A lone cysteine sat on a strand of the target, a BON domain-containing protein, within a site that combined hydrophobic strand residues with polar, charged and aromatic loop residues. An 87-residue minibinder faced this site with its own strands.

Target sequence: MYMPWPLPDENWFADTSRQPEPDHEDLRLEALVAQRLSIDWTTRRQQITVAVQNRVVILAGVVSNANARQVAADLAYDVPGVFDICNTLRLSGPRRSHR

Starting binder sequence: SPPLPYRLEIFVEEEGEGLYYLKIRIENVTDEEAEEIRRRLKKRFGGEVNIARLRDILAVRAKGISPEEAEEIIRIAPEVLEEYENQ

In silico complex, binder last:
Amino acid sequence: MYMPWPLPDENWFADTSRQPEPDHEDLRLEALVAQRLSIDWTTRRQQITVAVQNRVVILAGVVSNANARQVAADLAYDVPGVFDICNTLRLSGPRRSHR
Amino acid sequence: SPPLPYRLEIFVEEEGEGLYYLKIRIENVTDEEAEEIRRRLKKRFGGEVNIARLRDILAVRAKGISPEEAEEIIRIAPEVLEEYENQ
């Protein structure tokens, strides 16, 4: 007599957690955006946090100039598969013309 | 001391043919507020909304929606935020 207890598959056993599994495409997009920001001369020295969910990219942090803020958005938007961006980057405070 | 007040920005673009692209950004949301907003939006609109979150930032993007749908979506976040403010 065959009485299978519900046979767990790999995902069923590996995921008894309360957390949803990450979306692999969102992770790929996040990595690609982060890579582009780390390479580009304008953004590579900026501390920019990237998150991607449902193909929407959120950019967060403080950047030193408006050009870096715009270039970061352009680089993220240009990644194939990105639906849209939400650019929350802020400029650092008033320039204090110091060395 | 009270938390930082939330910041809510709503932008609506016409797409033609009576359809709109709705963009919502909310900053300084609590975990409870963000998850309730997400839950209501997903329940009512499912695949019509793309929702992303990073810490206290919630982004909502809804493309190709009718004026009636836009009005409904726009009201959800303020309603949730007001409910939690009154607790």
């Amino acid at each position: 007599m065959y009485m299978p207890w519900p046979l767990p598959d790999e995902n069923w056993f590996a995921d008894t957690s309360r957390q949803p599994e990450p979306d692999h495409e969102d992770l790929r997009l996040e990595a690609l955006v982060a890579q582009r920001l780390s390479i580009d001369w304008t953004t590579r020295r900026q501390q920019i946090t990237v998150a991607v969910q449902n193909r929407v990219v959120i950019l967060a942090g403080v950047v030193s100039n408006a050009n870096a803020r715009q270039v970061a958005a352009d680089l993220a938007y240009d990644v194939p598969g990105v639906f849209d961006i939400c650019n929350t980057l802020r400029l650092s405070g008033p320039r204090r013309s110091h060395r | 001391s009270p938390p930082l007040p939330y910041r809510l920005e709503i932008f609506v673009e016409e797409e033609g043919e009576g359809l709109y692209y709705l963009k919502i950004r909310i900053e300084n949301v609590t975990d409870e507020e963000a998850e309730e907003i997400r839950r209501r939006l997903k329940k009512r609109f499912g695949g019509e909304v793309n929702i992303a979150r990073l810490r206290d930032i919630l982004a909502v993007r809804a493309k190709g929606i009718s004026p009636e749908e836009a009005e409904e979506i726009i009201r959800i976040a303020p309603e949730v935020l007001e409910e939690y403010e009154n607790q």

All structures and effects described here were computed, and none was measured in an experiment. Each mutant was made from, and compared with, the best design so far, called the parent.

## Mutant 1: R53K

R53K, in binder strand 3, scored below the parent. Arginine and lysine both made a backbone hydrogen bond to target Q53, and both carry a positive charge, so the contacts did not explain the drop.

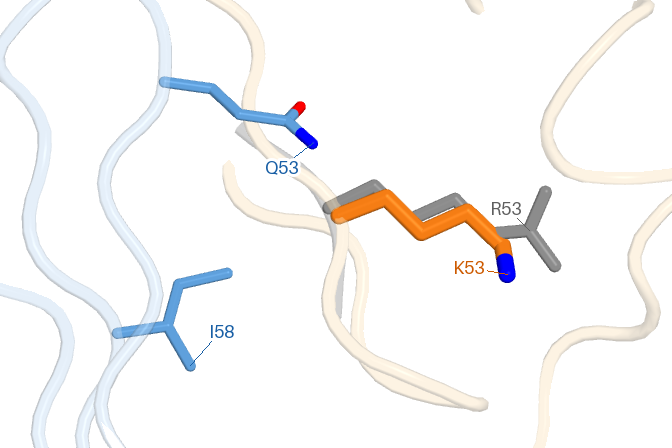
R53K near target Q53 and I58, with the old side chain in gray, the new one in orange and target residues in blue. Dashes in these pictures mark polar contacts in a single prediction; the discussion ignores those that don't recur across predictions.

## Mutant 2: R61Q

R61Q, in strand 4, was predicted to be strongly deleterious. The arginine had lain against target V56, F83 and D84, forming a salt bridge with D84 and a hydrogen bond to the backbone of I85. With glutamine, the binder could not be placed reliably. This neutral, polar side chain may have replaced too little of the arginine's packing and bonding.

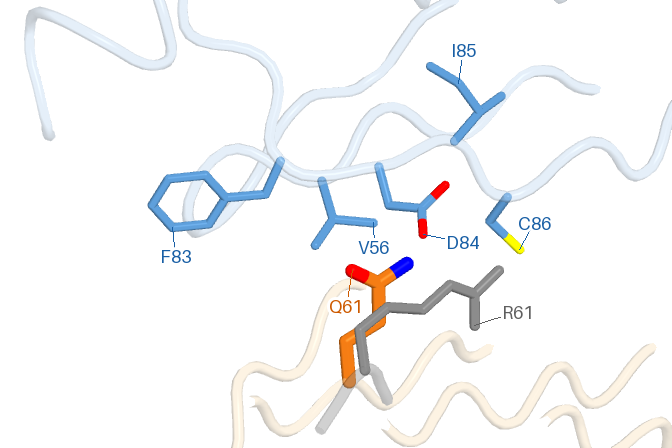
R61Q beside target V56, F83, D84, I85 and C86.

## Mutant 3: I57L

The predicted effect of I57L, also in strand 4, was large and negative. Isoleucine had rested on target I58 and T88, whereas the leucine mutant gave no dependable model of the complex. The two residues are equal in size, which suggested that shape mattered: isoleucine branches at the beta carbon and suits a strand well.

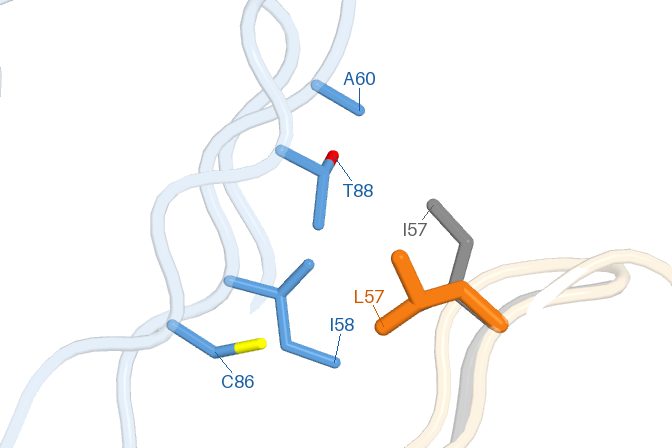
I57L overlaid on the parent's pose, near target I58, A60, C86 and T88.

## Mutant 4: I57P

I57P was expected to hurt severely. It removed the same isoleucine from target I58 and T88, and the binder's position became uncertain. Proline lacks a backbone amide hydrogen and restricts the chain's angles, so it probably disturbed strand 4 itself.

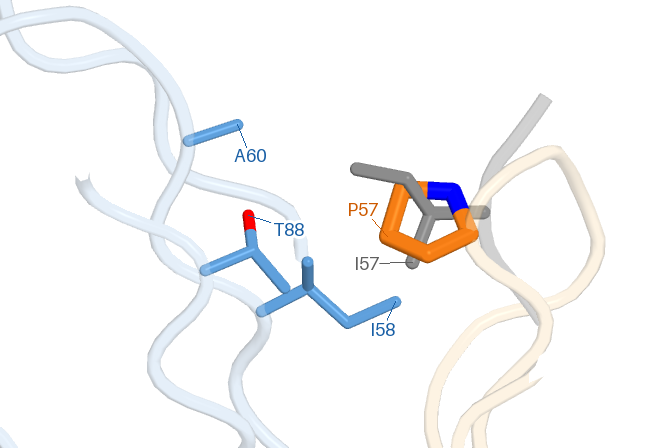
I57P overlaid on the parent's pose, near target I58, A60 and T88.

## Mutant 5: R25L, E27Q, R53L, R61L

Together, R25L, E27Q, R53L and R61L were predicted to impair binding. In strand 2, binder L25 still touched target C86 and T88 but lost the hydrogen bond to the N87 backbone, and binder Q27 gave up the salt bridge to target R90. Binder L53 kept its backbone bond to target Q53.

Binder L61 stayed against target V56, F83 and D84, without the polar links to D84 and I85. Packing thus survived while polar bonds disappeared, a plausible cause that could not be assigned to any one edit.

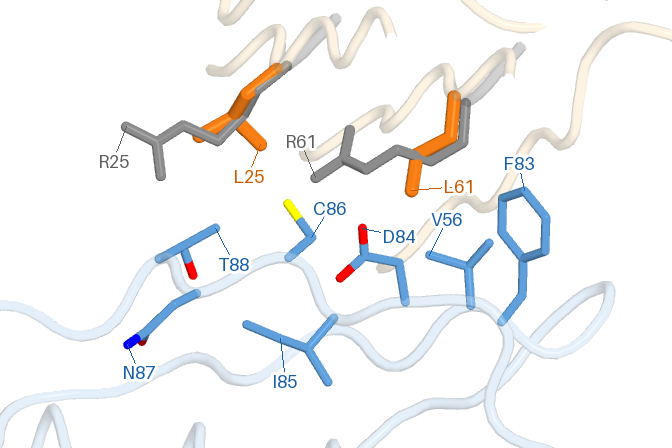
R61L and R25L with target V56 and the stretch from F83 to T88.

## Mutant 6: Y21L, I51Y, R55T, I57L

The combination of Y21L, I51Y, R55T and I57L scored far below the parent. Binder Y21 had touched target F83 and hydrogen-bonded to D84, binder I51 had made a backbone bond to target N54, and binder R55 had grazed target T49 and A60 from a loop. No trustworthy arrangement emerged for the mutant. I57L had done the same alone and may have been enough, leaving the other edits unjudged.

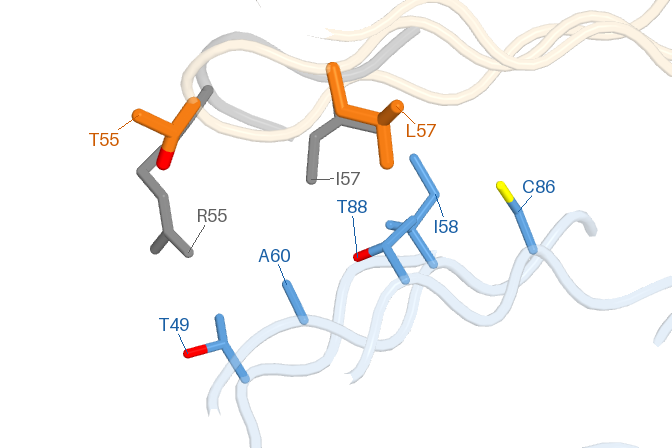
I57L and R55T overlaid on the parent's pose, near target T49, I58, A60 and T88.

## Mutant 7: A52L

A52L, in strand 3, was predicted to impair binding greatly. Alanine had nestled against target Q53, V56 and I58, and with leucine the complex could not be modelled with confidence. Both neighbours in the binder strand made backbone bonds to the target, so the chains probably ran too close here to accept a large side chain easily.

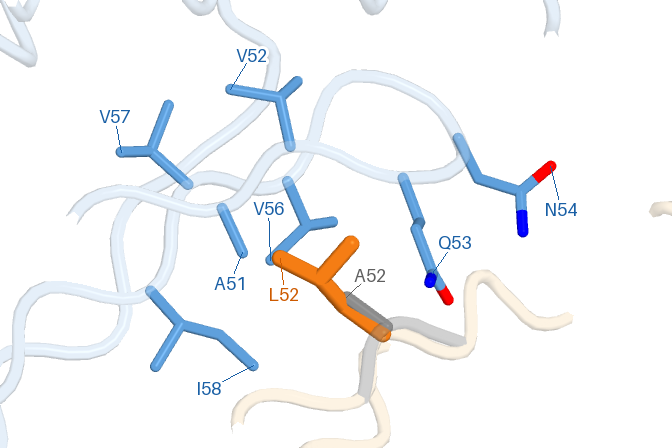
A52L overlaid on the parent's pose, near target Q53, N54, V56 and I58.

## Mutant 8: A52I

A52I scored far below the parent. Alanine's fit against target Q53, V56 and I58 again gave way to an uncertain placement. Since even a strand-friendly residue fared poorly, bulk was the likelier problem than branching.

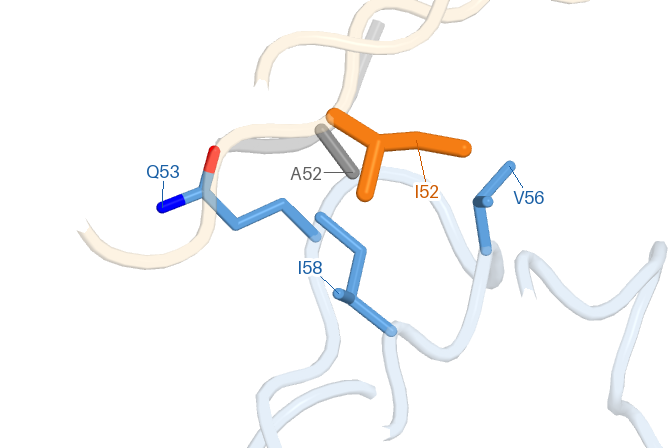
A52I overlaid on the parent's pose, near target Q53, V56 and I58.

## Mutant 9: N50R

N50R, in strand 3, was predicted to be strongly beneficial. Asparagine had hydrogen-bonded to the backbone of target N54 and touched F83. Arginine kept both interactions and added packing against target N54 and V56, although binder R61 lost touch with target F83.

Arginine's long aliphatic stem probably covered more of this partly hydrophobic patch while its tip remained able to donate hydrogen bonds. This mutant became the parent.

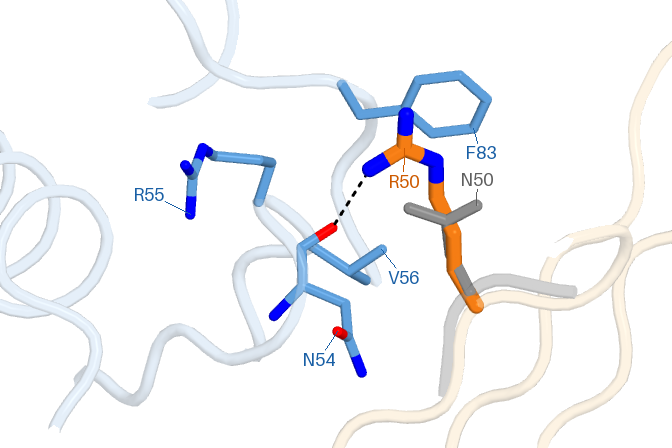
N50R beside target N54, R55, V56 and F83.

## Mutant 10: R50Y

R50Y was expected to hurt. Tyrosine lay against target N54 and F83 but lost the V56 contact and the hydrogen bond to the N54 backbone. A rigid ring apparently followed this surface less well than a flexible, positively charged chain, and binder R50 was retained.

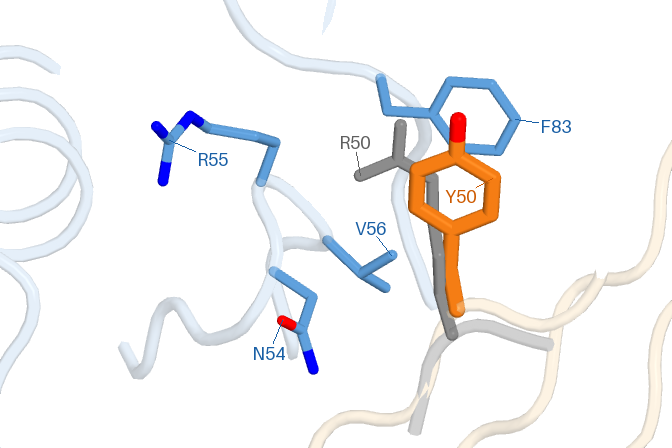
R50Y beside target N54, R55, V56 and F83.

## Mutant 11: R7Q, E27W, R38Y, A59L

For R7Q, E27W, R38Y and A59L together, the predicted effect was strongly negative. In the parent, binder R7 on strand 1 sat near the like-charged target R90, with which binder E27 formed a salt bridge. Binder R38 on helix 1 only brushed target Q53, and binder A59 on strand 4 lay against target I58 and C86.

The mutant had no reliable docking position. Crowding at binder position 59 was one possible cause, and any benefit from removing the like charge could not be seen.

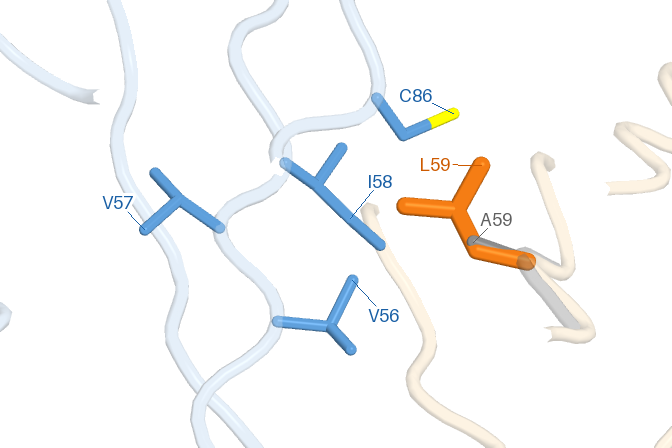
A59L overlaid on the parent's pose, near target V56, V57, I58 and C86.

## Mutant 12: R25T

R25T, in strand 2, was predicted to improve binding. Arginine had touched target C86 and T88 and bonded to the N87 backbone, while threonine touched only C86. Nearby, binder E27 gained contact with target T88, binder R61 returned to target F83, and binder K63 gained a hydrogen bond to that residue's backbone. Binder Y21 lost its contact with target F83.

A compact, beta-branched residue may have steadied the strand and let its neighbours settle more favorably. R25T was carried forward alongside N50R.

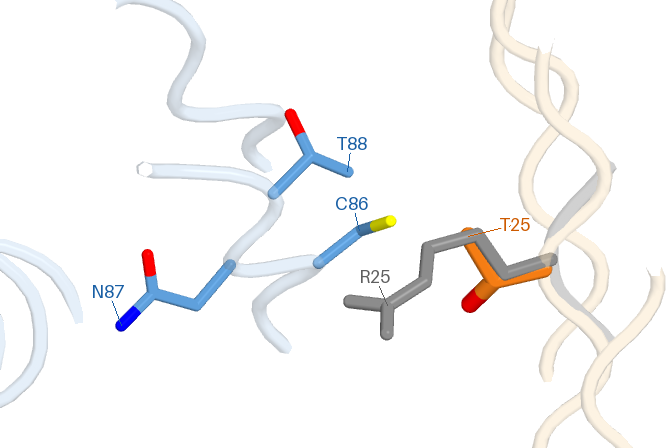
R25T beside target C86, N87 and T88.

## Mutant 13: A52I, L54F, R55H, K63V

The set A52I, L54F, R55H and K63V was predicted to be highly deleterious. Binder I52 still met target Q53, V56 and I58, and binder F54 met target T49, A51 and I58, as leucine had. Binder H55 lost a faint contact with target T49, while binder V63 touched target F83 without lysine's hydrogen bond.

Elsewhere, binder R50 and R61 both came away from target V56, and binder A59 from target I58. Larger side chains may have propped the sheets apart, consistent with the result for A52I alone.

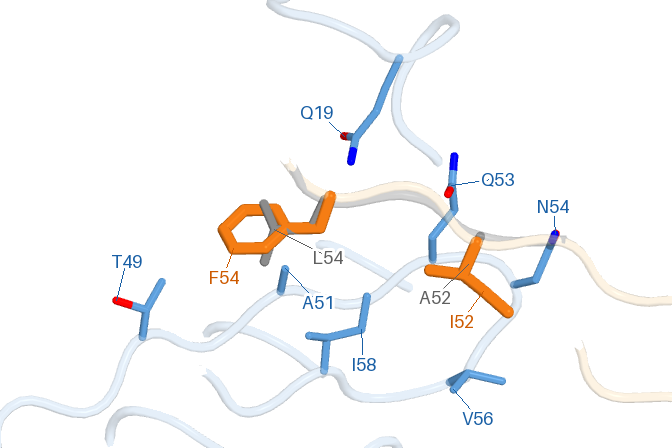
L54F and A52I near target T49, A51, Q53, V56 and I58, with the parent overlaid on the mutant's pose.

## Mutant 14: Y21Q, E27I, R53W, A59L

Combining Y21Q, E27I, R53W and A59L was expected to hurt greatly. Binder Y21 had hydrogen-bonded to target D84, and binder E27 had touched target T88 and paired with R90. Binder R53 had made its backbone bond to target Q53, and binder A59 had sat against target I58 and C86. The new complex was too uncertain to interpret. As in mutant 11, A59L came with the loss of binder E27, so their effects remained entangled.

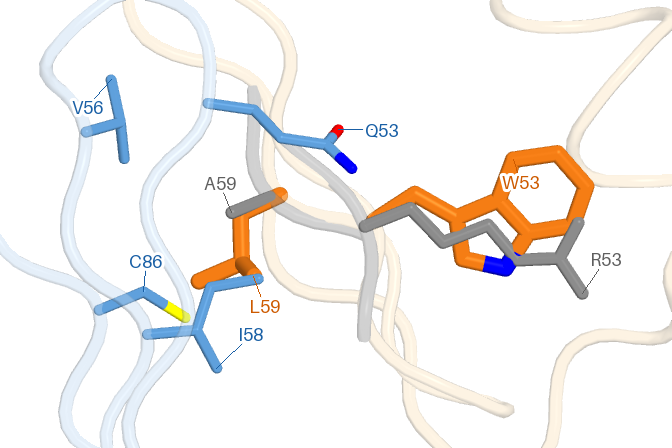
R53W and A59L overlaid on the parent's pose, near target Q53, V56, I58 and C86.

## Mutant 15: E17D, R61H, P67K, P78K

The mutant carrying E17D, R61H, P67K and P78K scored above the parent. Of these binder positions, only 61 steadily contacted the target, with 17 lying in a loop and 67 and 78 in helix 2. Histidine kept the packing against target V56, D84 and C86, exchanged the D84 salt bridge for a hydrogen bond, and let go of F83 and I85. Binder K63 gained contact with target D84, while binder E27 left target T88.

The salt bridge therefore appeared dispensable when a ring could both pack and hydrogen-bond there. Replacing prolines might also have helped the helix, so no single edit earned the credit. All four passed into the new parent.

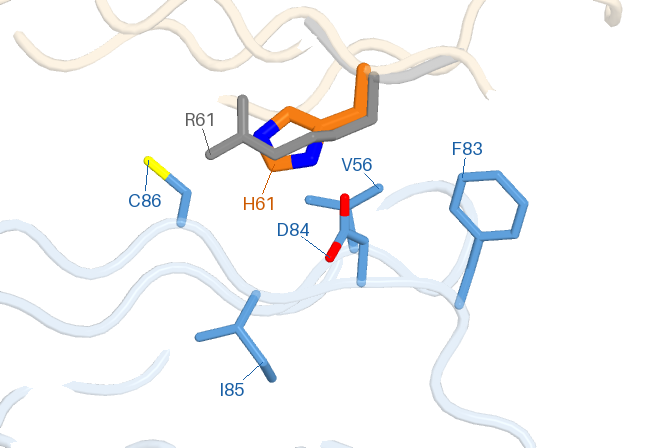
R61H beside target V56, F83, D84, I85 and C86.

## Mutant 16: R50K

R50K was predicted to be neutral. Lysine preserved the packing against target N54, V56 and F83 but lacked the hydrogen bond to the N54 backbone. Taken with asparagine and tyrosine, this suggested that a long, flexible, positive side chain reaching V56 mattered more than that bond. The parent kept its arginine.

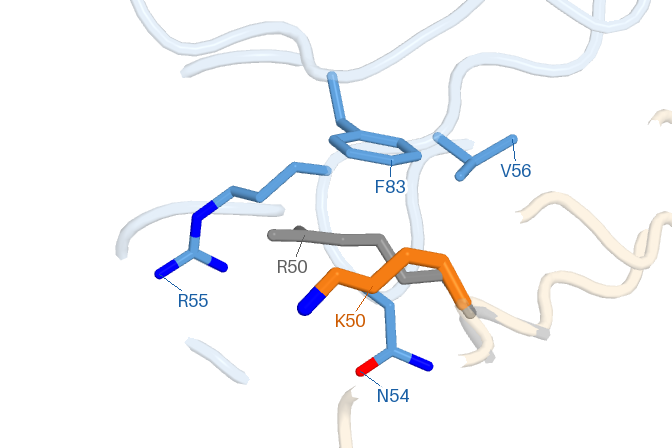
R50K beside target N54, R55, V56 and F83.

## Mutant 17: I51T

I51T, in strand 3, scored about level with the parent. The backbone bond to target N54 persisted, and binder R38 gained a hydrogen bond to target Q53 without evident benefit. A contact made through the main chain presumably tolerated either beta-branched residue. The edit was not kept.

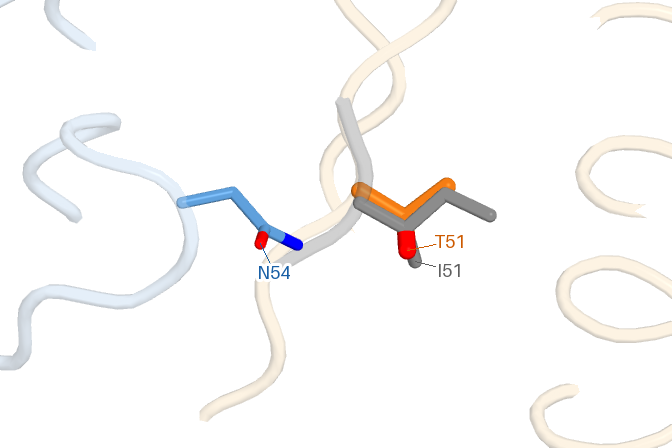
I51T beside target N54.

## Mutant 18: E27Y

E27Y, in strand 2, was expected neither to help nor to hurt. Tyrosine traded the salt bridge with target R90 for packing against T88. Binder R7 no longer lay near the like-charged target R90, and binder I57 lost contact with target I58. These gains and losses may have cancelled, and the parent stayed unchanged.

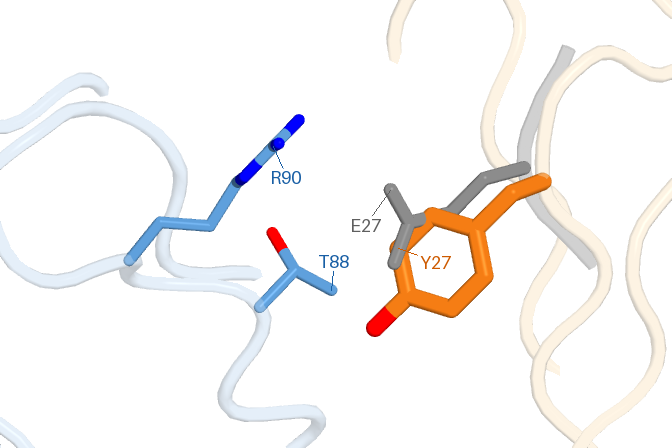
E27Y beside target T88 and R90.

## The best design and the target's preferences

The best design was mutant 15, which carried E17D, R25T, N50R, R61H, P67K and P78K. It scored far above the starting binder, and its interface was predicted with confidence.

Final binder sequence: SPPLPYRLEIFVEEEGDGLYYLKITIENVTDEEAEEIRRRLKKRFGGEVRIARLRDILAVHAKGISKEEAEEIIRIAKEVLEEYENQ

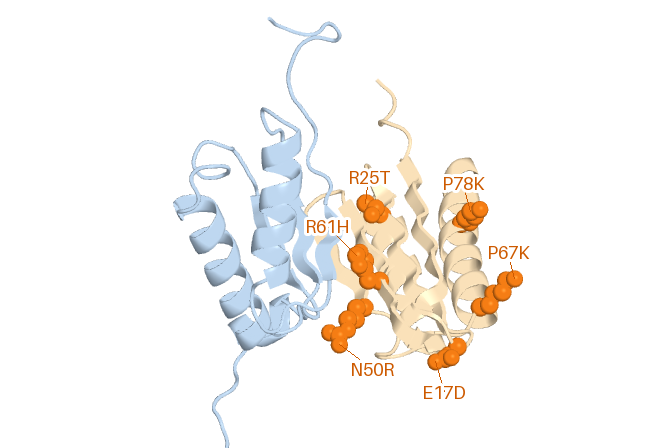
The final complex, with the target in pale blue, the binder in pale orange and side chains that differ from the start as orange spheres.

The predictions favored a binder sheet lying close against target V56, I58 and C86, with backbone hydrogen bonds from binder positions 51 and 53 to target N54 and Q53. At the centre, they favored a small alanine at binder position 52 and isoleucine at 57. Binder L54 and A59 completed this packing, although larger residues there were tried only alongside other edits.

Around that centre, they favored arginine or lysine at binder position 50, reaching across target N54, V56 and F83, and a compact threonine at binder position 25 against target C86. Binder position 61 appeared to suit histidine or arginine, which could both pack and bond to target D84, supported by binder Y21 and K63. Binder position 27 accepted glutamate or tyrosine, and 53 preferred arginine to lysine for no visible reason.

The binder changes to avoid, according to the predictions, were added bulk at 52, leucine or proline at 57, glutamine at 61, and asparagine or tyrosine in place of the long positive side chain at 50.